# Designing a minibinder against a CENP-V/GFA domain protein

A tryptophan on a β-strand, with valines and an isoleucine nearby and charged residues around them, marks this site on the CENP-V/GFA domain-containing protein of *Sporothrix schenckii*.

Target sequence: MATLPPPAPPFRGRCQCGHIQYTLTARPRRVIQCHCTDCQRTGGSDYQIMAEYRVEDVVVEDPLSHWKIYTIREGTRSGQPKEKHFCGHCGCVLWTVAMKDRGELRLVRTSLVEGGLQLFPPTQVQFK

Starting 90-residue minibinder: MRTRPLSPDRSVATFEDYEIEARVPGARALRIVAAARDDETQTIYVQVRYLDGDRPRVGEVVVDPREGLTATARDRKSGRTLTVTLRPLQ

Computed backbone of the complex, before any changes:
Amino acid sequence: MATLPPPAPPFRGRCQCGHIQYTLTARPRRVIQCHCTDCQRTGGSDYQIMAEYRVEDVVVEDPLSHWKIYTIREGTRSGQPKEKHFCGHCGCVLWTVAMKDRGELRLVRTSLVEGGLQLFPPTQVQFK
Amino acid sequence: MRTRPLSPDRSVATFEDYEIEARVPGARALRIVAAARDDETQTIYVQVRYLDGDRPRVGEVVVDPREGLTATARDRKSGRTLTVTLRPLQ
């Protein structure tokens, strides 16, 4: 049996209330299942699954200006701050930005992408 | 977010306590499409869309008001310089 080709971009994601939407215009660079303490607290589980994107491949639509940022300074494994980008209306975390990467990458939560848990199974497991 | 073009390569929008002006020299159809503030650091992320020739591009500039109200970034794909200036509203 031949395998089906992987789905091609674009992919769509949104916060829980839908006021912030975004389009992923590329395939992810990698997909990470991360077990660090910050990911456990952010996701409310043992881990988060995040798709790694460059900034220019994440196109934000936020007509009601609900996009907010919370910076984690303490307890990061890199020793550098991490930013959680979230919807200020519904509280939903969209992606994390690690300052060890100079702010150039977005770790996008796959559970918020349409079909994302099926489309983007993890390719790496970190901090187990 | 309401964006208002000043010219093909300059646009403004109101965001919280600021007027944001974006400029991408040589671009067309420049729009400011989203912005976010980090409440702790007051850092402001500004995302723009523009045309490089006929090719659509997205860029993002991060402004730290504690270091200055103007910041630049380079769009890797177009090589163009993106400049954002924050002007405090009264």

Every structure and binding outcome here is a computer prediction, not a measurement. Swaps always refer to binder residues, and each variant is built from, and compared with, the best design so far.

## 1. What does A34L do?

Prediction: A34L is expected to reduce affinity and is dropped. On binder strand 4, A34 rests against target V60 and W67. With leucine, the binder finds no reliable placement, which suggests there is too little room for a larger side chain.

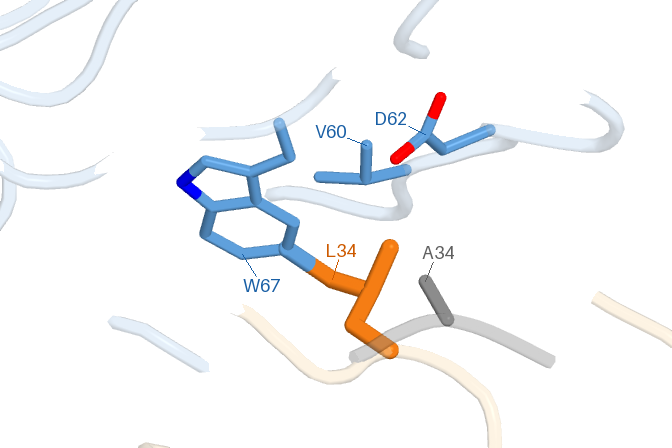
A34L beside target V60, D62 and W67, with the old side chain gray, the new one orange and target residues blue. Only one of the repeated predictions is pictured each time, with dashes for its possible hydrogen bonds; the discussion ignores those that don't recur across predictions.

## 2. How does R76V fare?

Prediction: It underperforms in silico, so arginine stays. From a binder loop, R76 forms a salt bridge with target E56, despite lying near the target's positive R54. The valine variant has no dependable docking, perhaps because that bridge matters more than the repulsion.

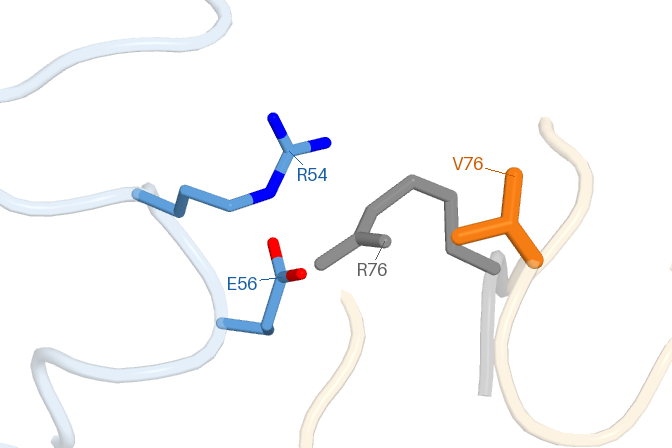
R76V near target R54 and E56.

## 3. What follows from Y45F?

Prediction: Y45F is a predicted loss and is set aside. On binder strand 5, Y45 lies against target W67, I69, E83 and H85 and hydrogen-bonds to E83. Phenylalanine lacks only the hydroxyl, yet the complex becomes uncertain, so that bond probably matters.

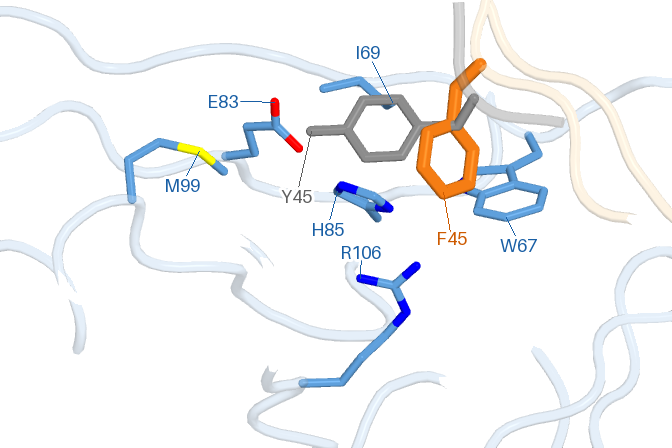
Y45F among target W67, I69, E83 and H85.

## 4. What happens with V33Q?

Prediction: V33Q is expected to enhance affinity greatly and is carried forward. Valine on binder strand 4 only grazes target V60, whereas glutamine lies against target V59 and hydrogen-bonds to the V60 backbone. Its longer, polar side chain seems to secure the edge of the target strand.

Binder V58 also gains contact with target E56. Meanwhile, binder Y45 and Q47 lose their packing against target W67 and V60, respectively, and binder R49 loses its salt bridge to target E61.

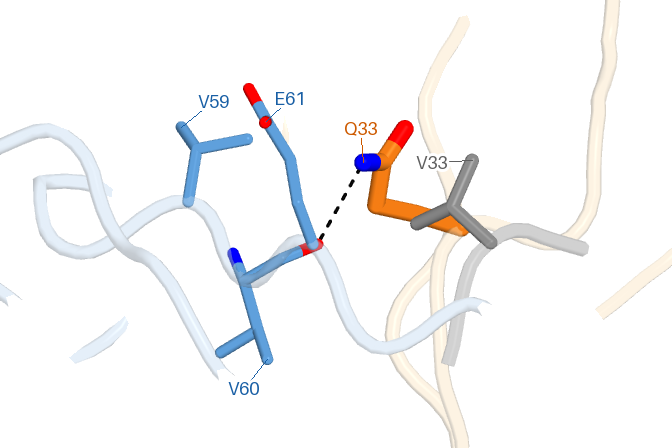
V33Q alongside target V59, V60 and E61.

## 5. What does R49K do?

Prediction: Computed binding is about the same, and the swap is not kept. Arginine and lysine are both positive, and at this position on binder strand 5 each merely brushes target V59.

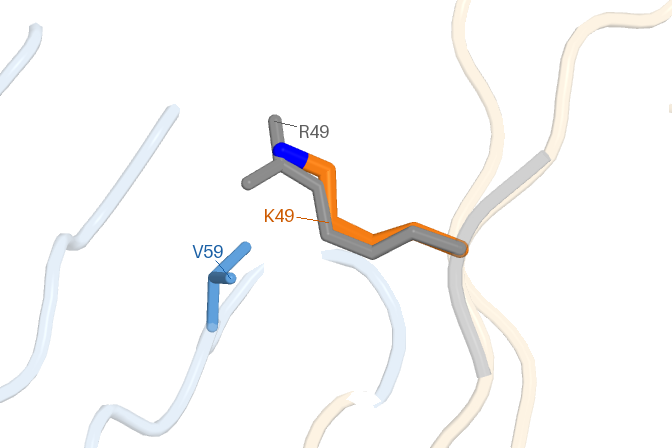
R49K near target V59.

## 6. How does A34R fare?

Prediction: It comes out far behind in the prediction and is discarded. Alanine fits against target V60 and W67, but arginine leaves no credible bound arrangement. A long, charged side chain probably cannot fit this small hydrophobic space.

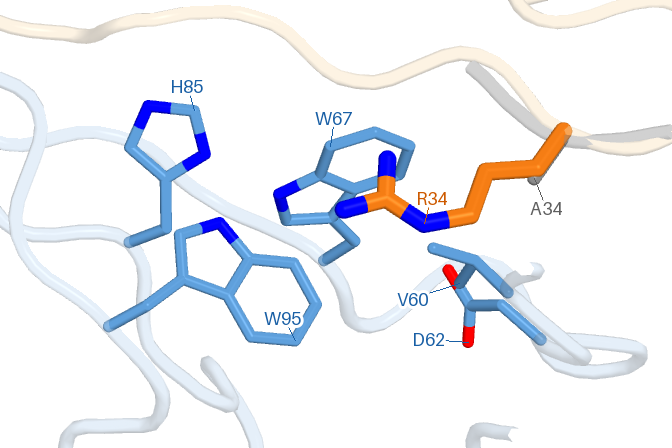
A34R, overlaid on the earlier design's pose, with target V60, D62, W67, H85 and W95.

## 7. What does A34L do alongside V33Q?

Prediction: A34L brings a large predicted loss, and alanine stays. Its contacts with target V60 and W67 again give way to an uncertain complex. Since leucine is hydrophobic too, bulk is the likelier problem.

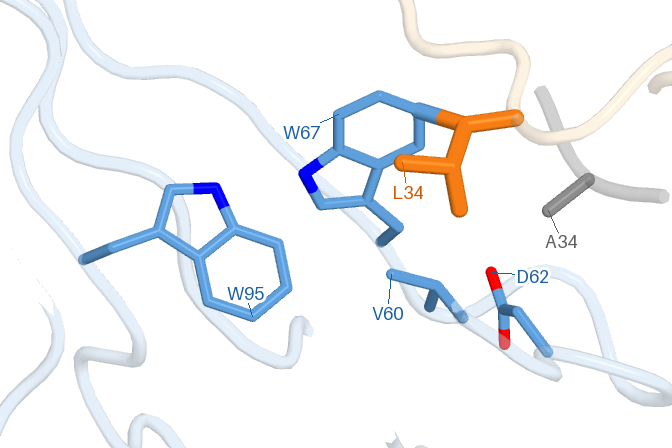
A34L with target V60, D62, W67 and W95.

## 8. What follows from A36G with E60N?

Prediction: The pair comes out far ahead in the prediction, and both swaps are kept. On binder strand 4, A36 sits against target W67 and I69, which glycine hardly reaches. On binder strand 6, E60 touches target V55 and forms a salt bridge with target R106. Asparagine keeps the V55 contact and trades the bridge for a hydrogen bond to the V55 backbone.

Binder R37 gains a backbone-to-backbone hydrogen bond with target W67, binder Y45 regains contact with that tryptophan, and binder D38 is no longer close to the target's negative E83. Glycine may let the strands draw closer, but neither swap is tested alone, so neither can take the credit.

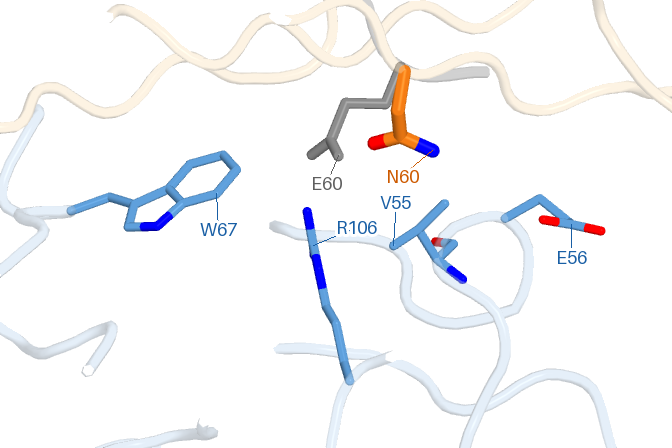
E60N with target V55, E56, W67 and R106.

## 9. What happens with A34G and R49K?

Prediction: Together they are expected to reduce affinity sharply, and neither is kept. Glycine loses target V60 and only skims W67. Binder R49 now rests against target V59, which lysine scarcely meets. Although binder V58 gains contact with V59, binder R37 and N60 lose their hydrogen bonds to the target backbone, and binder D39 loses a salt bridge to target K68.

R49K made little difference earlier, which points toward the missing alanine methyl, although that comparison used a different background.

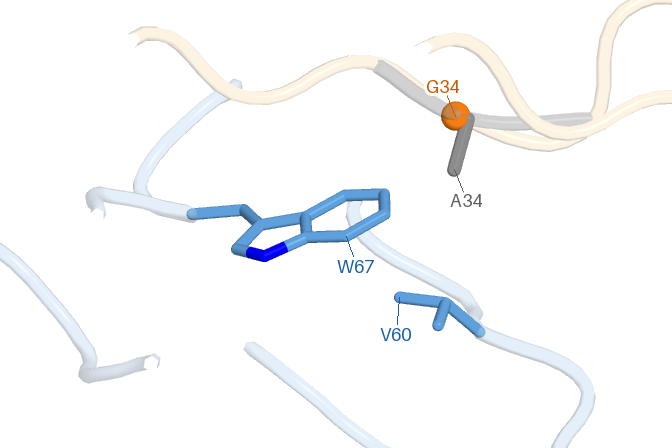
A34G beside target V60 and W67.

## 10. What does Q47I do?

Prediction: Q47I underperforms badly in silico and is dropped. On binder strand 5, Q47 hydrogen-bonds to the backbone of target V58 and V60. Isoleucine's side chain cannot do this, and instead meets target W67 and I69 in a different binding arrangement. The glutamine's bonds may help align the two proteins.

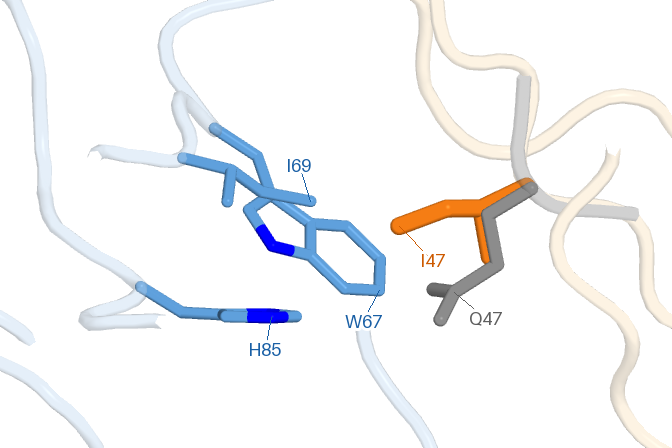
Q47I with target W67, I69 and H85, the old binder overlaid on the new pose.

## 11. How does R37I fare?

Prediction: R37I gives a predicted gain and joins the best design so far. This position on binder strand 4 keeps its backbone hydrogen bonds with target W67 and I69, while isoleucine adds packing against target K68. Lysine has a long hydrocarbon stem, which plausibly suits a nonpolar neighbor better than another positive charge.

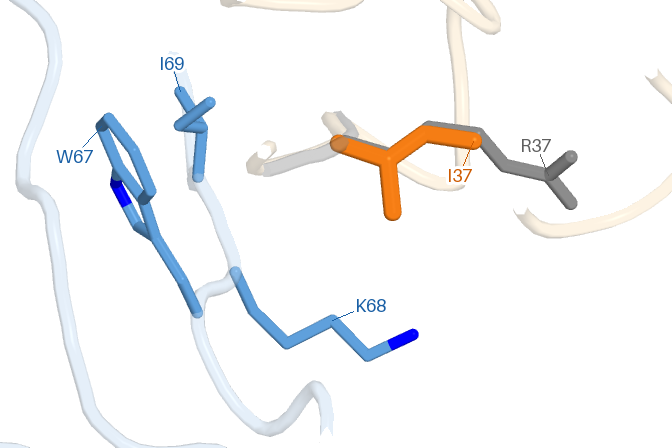
R37I alongside target W67, K68 and I69.

## 12. What follows from A34E with I37L?

Prediction: The result is a large predicted loss, and both swaps are discarded. Binder A34 contacts target V60 and W67, and binder I37 runs along target W67, K68 and I69, but the variant cannot be placed reliably. Crowding a charge into position 34 would fit the earlier results, though leucine's share is unknown.

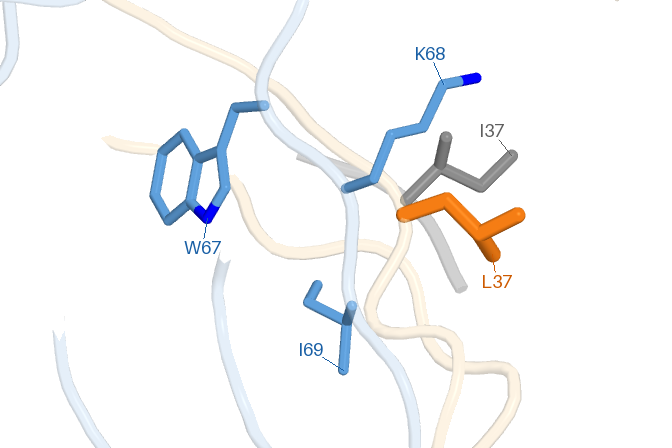
I37L, overlaid on the earlier design's pose, with target W67, K68 and I69.

## 13. What happens with K77R?

Prediction: The variant is roughly level in silico, so lysine stays. Either residue in this binder loop forms a salt bridge with target D57, suggesting that charge matters more here than shape.

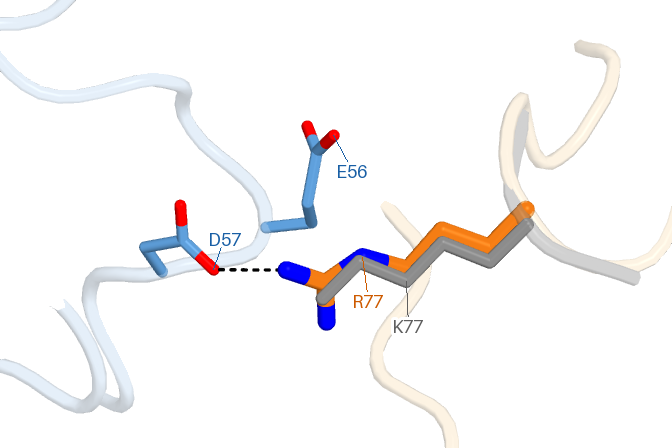
K77R near target E56 and D57.

## 14. What does D38P do?

Prediction: D38P falls far behind in the prediction and is not kept. On binder strand 4, D38 touches target I69 and hydrogen-bonds to target T71, whereas proline makes no lasting contact. The binder shifts: its A35 meets target W67 and I69, while its Q33 loses packing with target V59, and its A34 with target V60 and W67. Proline restricts the backbone and lacks an amide hydrogen, so it may distort the strand.

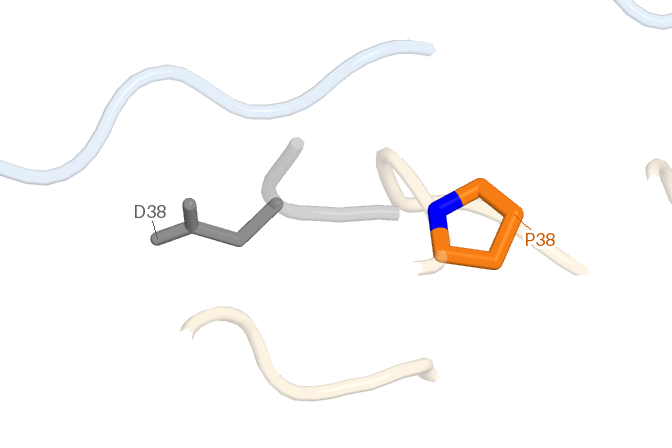
D38P, with the old binder overlaid on the new pose and no target residue close enough to draw.

## 15. How do R49W and R76Y fare?

Prediction: They underperform heavily in silico, and both arginines stay. Binder R49 leans on target V59, while binder R76 lies against target R54 and pairs with target E56. With the aromatic replacements, no convincing complex emerges. Added bulk or the loss of the salt bridge could be responsible, and the two swaps cannot be separated.

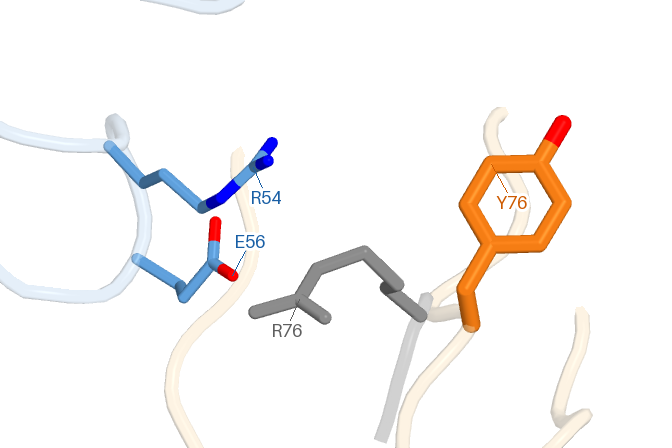
R76Y, overlaid on the earlier design's pose, with target R54 and E56.

## 16. What follows from R66Q?

Prediction: Expected affinity is essentially unchanged, and the swap is left out. In a binder loop, R66 sits near the target's positive R73, while glutamine has no consistent target contact. Removing that apparent repulsion might seem helpful, and the contacts do not explain why it is not.

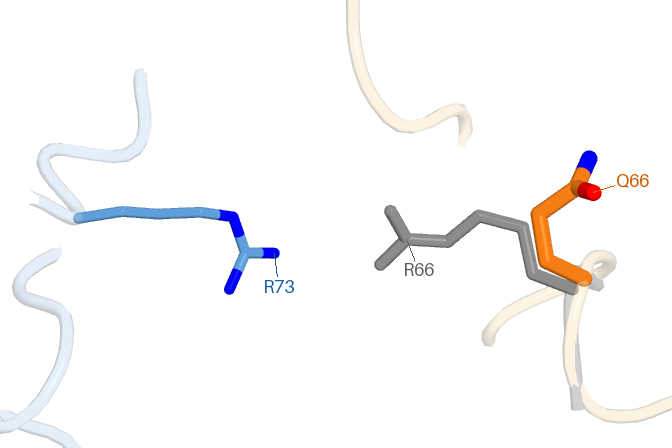
R66Q near target R73.

## 17. What happens with Q47R?

Prediction: Q47R is expected to reduce affinity greatly, so glutamine stays. Its hydrogen bonds to the backbone of target V58 and V60 give way to an unreliable docking. Glutamine's amide can both donate and accept hydrogen bonds, whereas arginine's longer side chain only donates, probably a poor match for this strand edge.

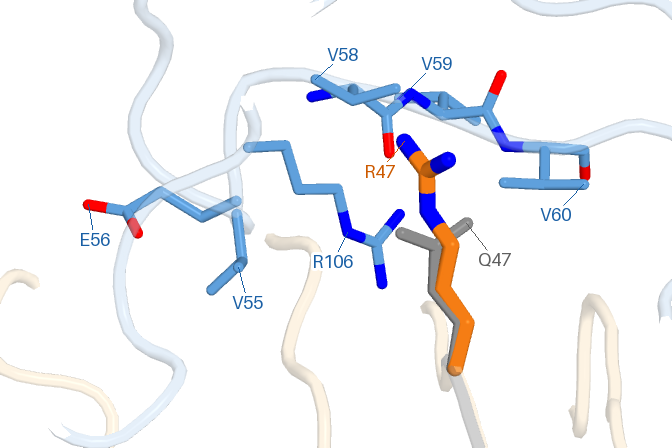
Q47R, overlaid on the earlier design's pose, with target residues including V58, V60 and R106.

## The best design overall

The best design carries V33Q, A36G, R37I and E60N, and comes out far ahead of the start in the prediction, with a confidently modelled interface.

Final sequence: MRTRPLSPDRSVATFEDYEIEARVPGARALRIQAAGIDDETQTIYVQVRYLDGDRPRVGNVVVDPREGLTATARDRKSGRTLTVTLRPLQ

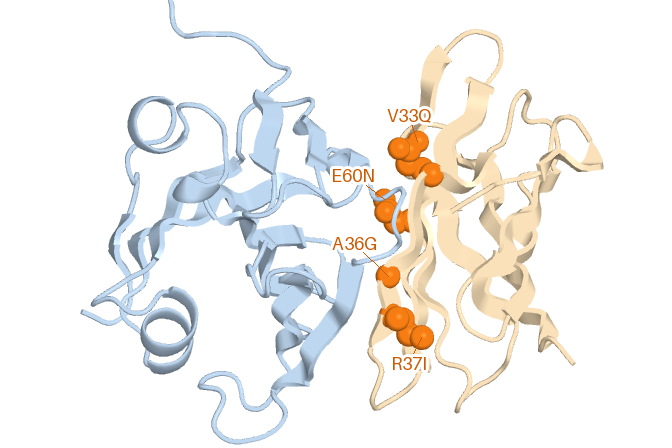
The whole final complex, with the target pale blue, the binder pale orange and side chains that differ from the start as orange spheres.

## What this target wants from a binder

The predictions favor a binder that hydrogen-bonds to the target's backbone. Amide side chains do much of this: binder Q33 reaches target V60, Q47 reaches target V58 and V60, and N60 reaches target V55. Binder I37 pairs its own backbone with target W67 and I69 and lays a nonpolar side chain against target K68.

Around target W67, the predictions favor alanine at binder position 34 and tyrosine at 45, whose hydroxyl reaches target E83. Binder G36 and N60 are supported only as a pair. At the rim, they favor arginine at binder position 76 for target E56, and accept lysine or arginine at 77 for target D57.

In the binder, the predictions argue against larger side chains at 34, and probably glycine there too. They also disfavor proline at 38, phenylalanine at 45, valine at 76, and trading the amide at 47 for isoleucine or arginine.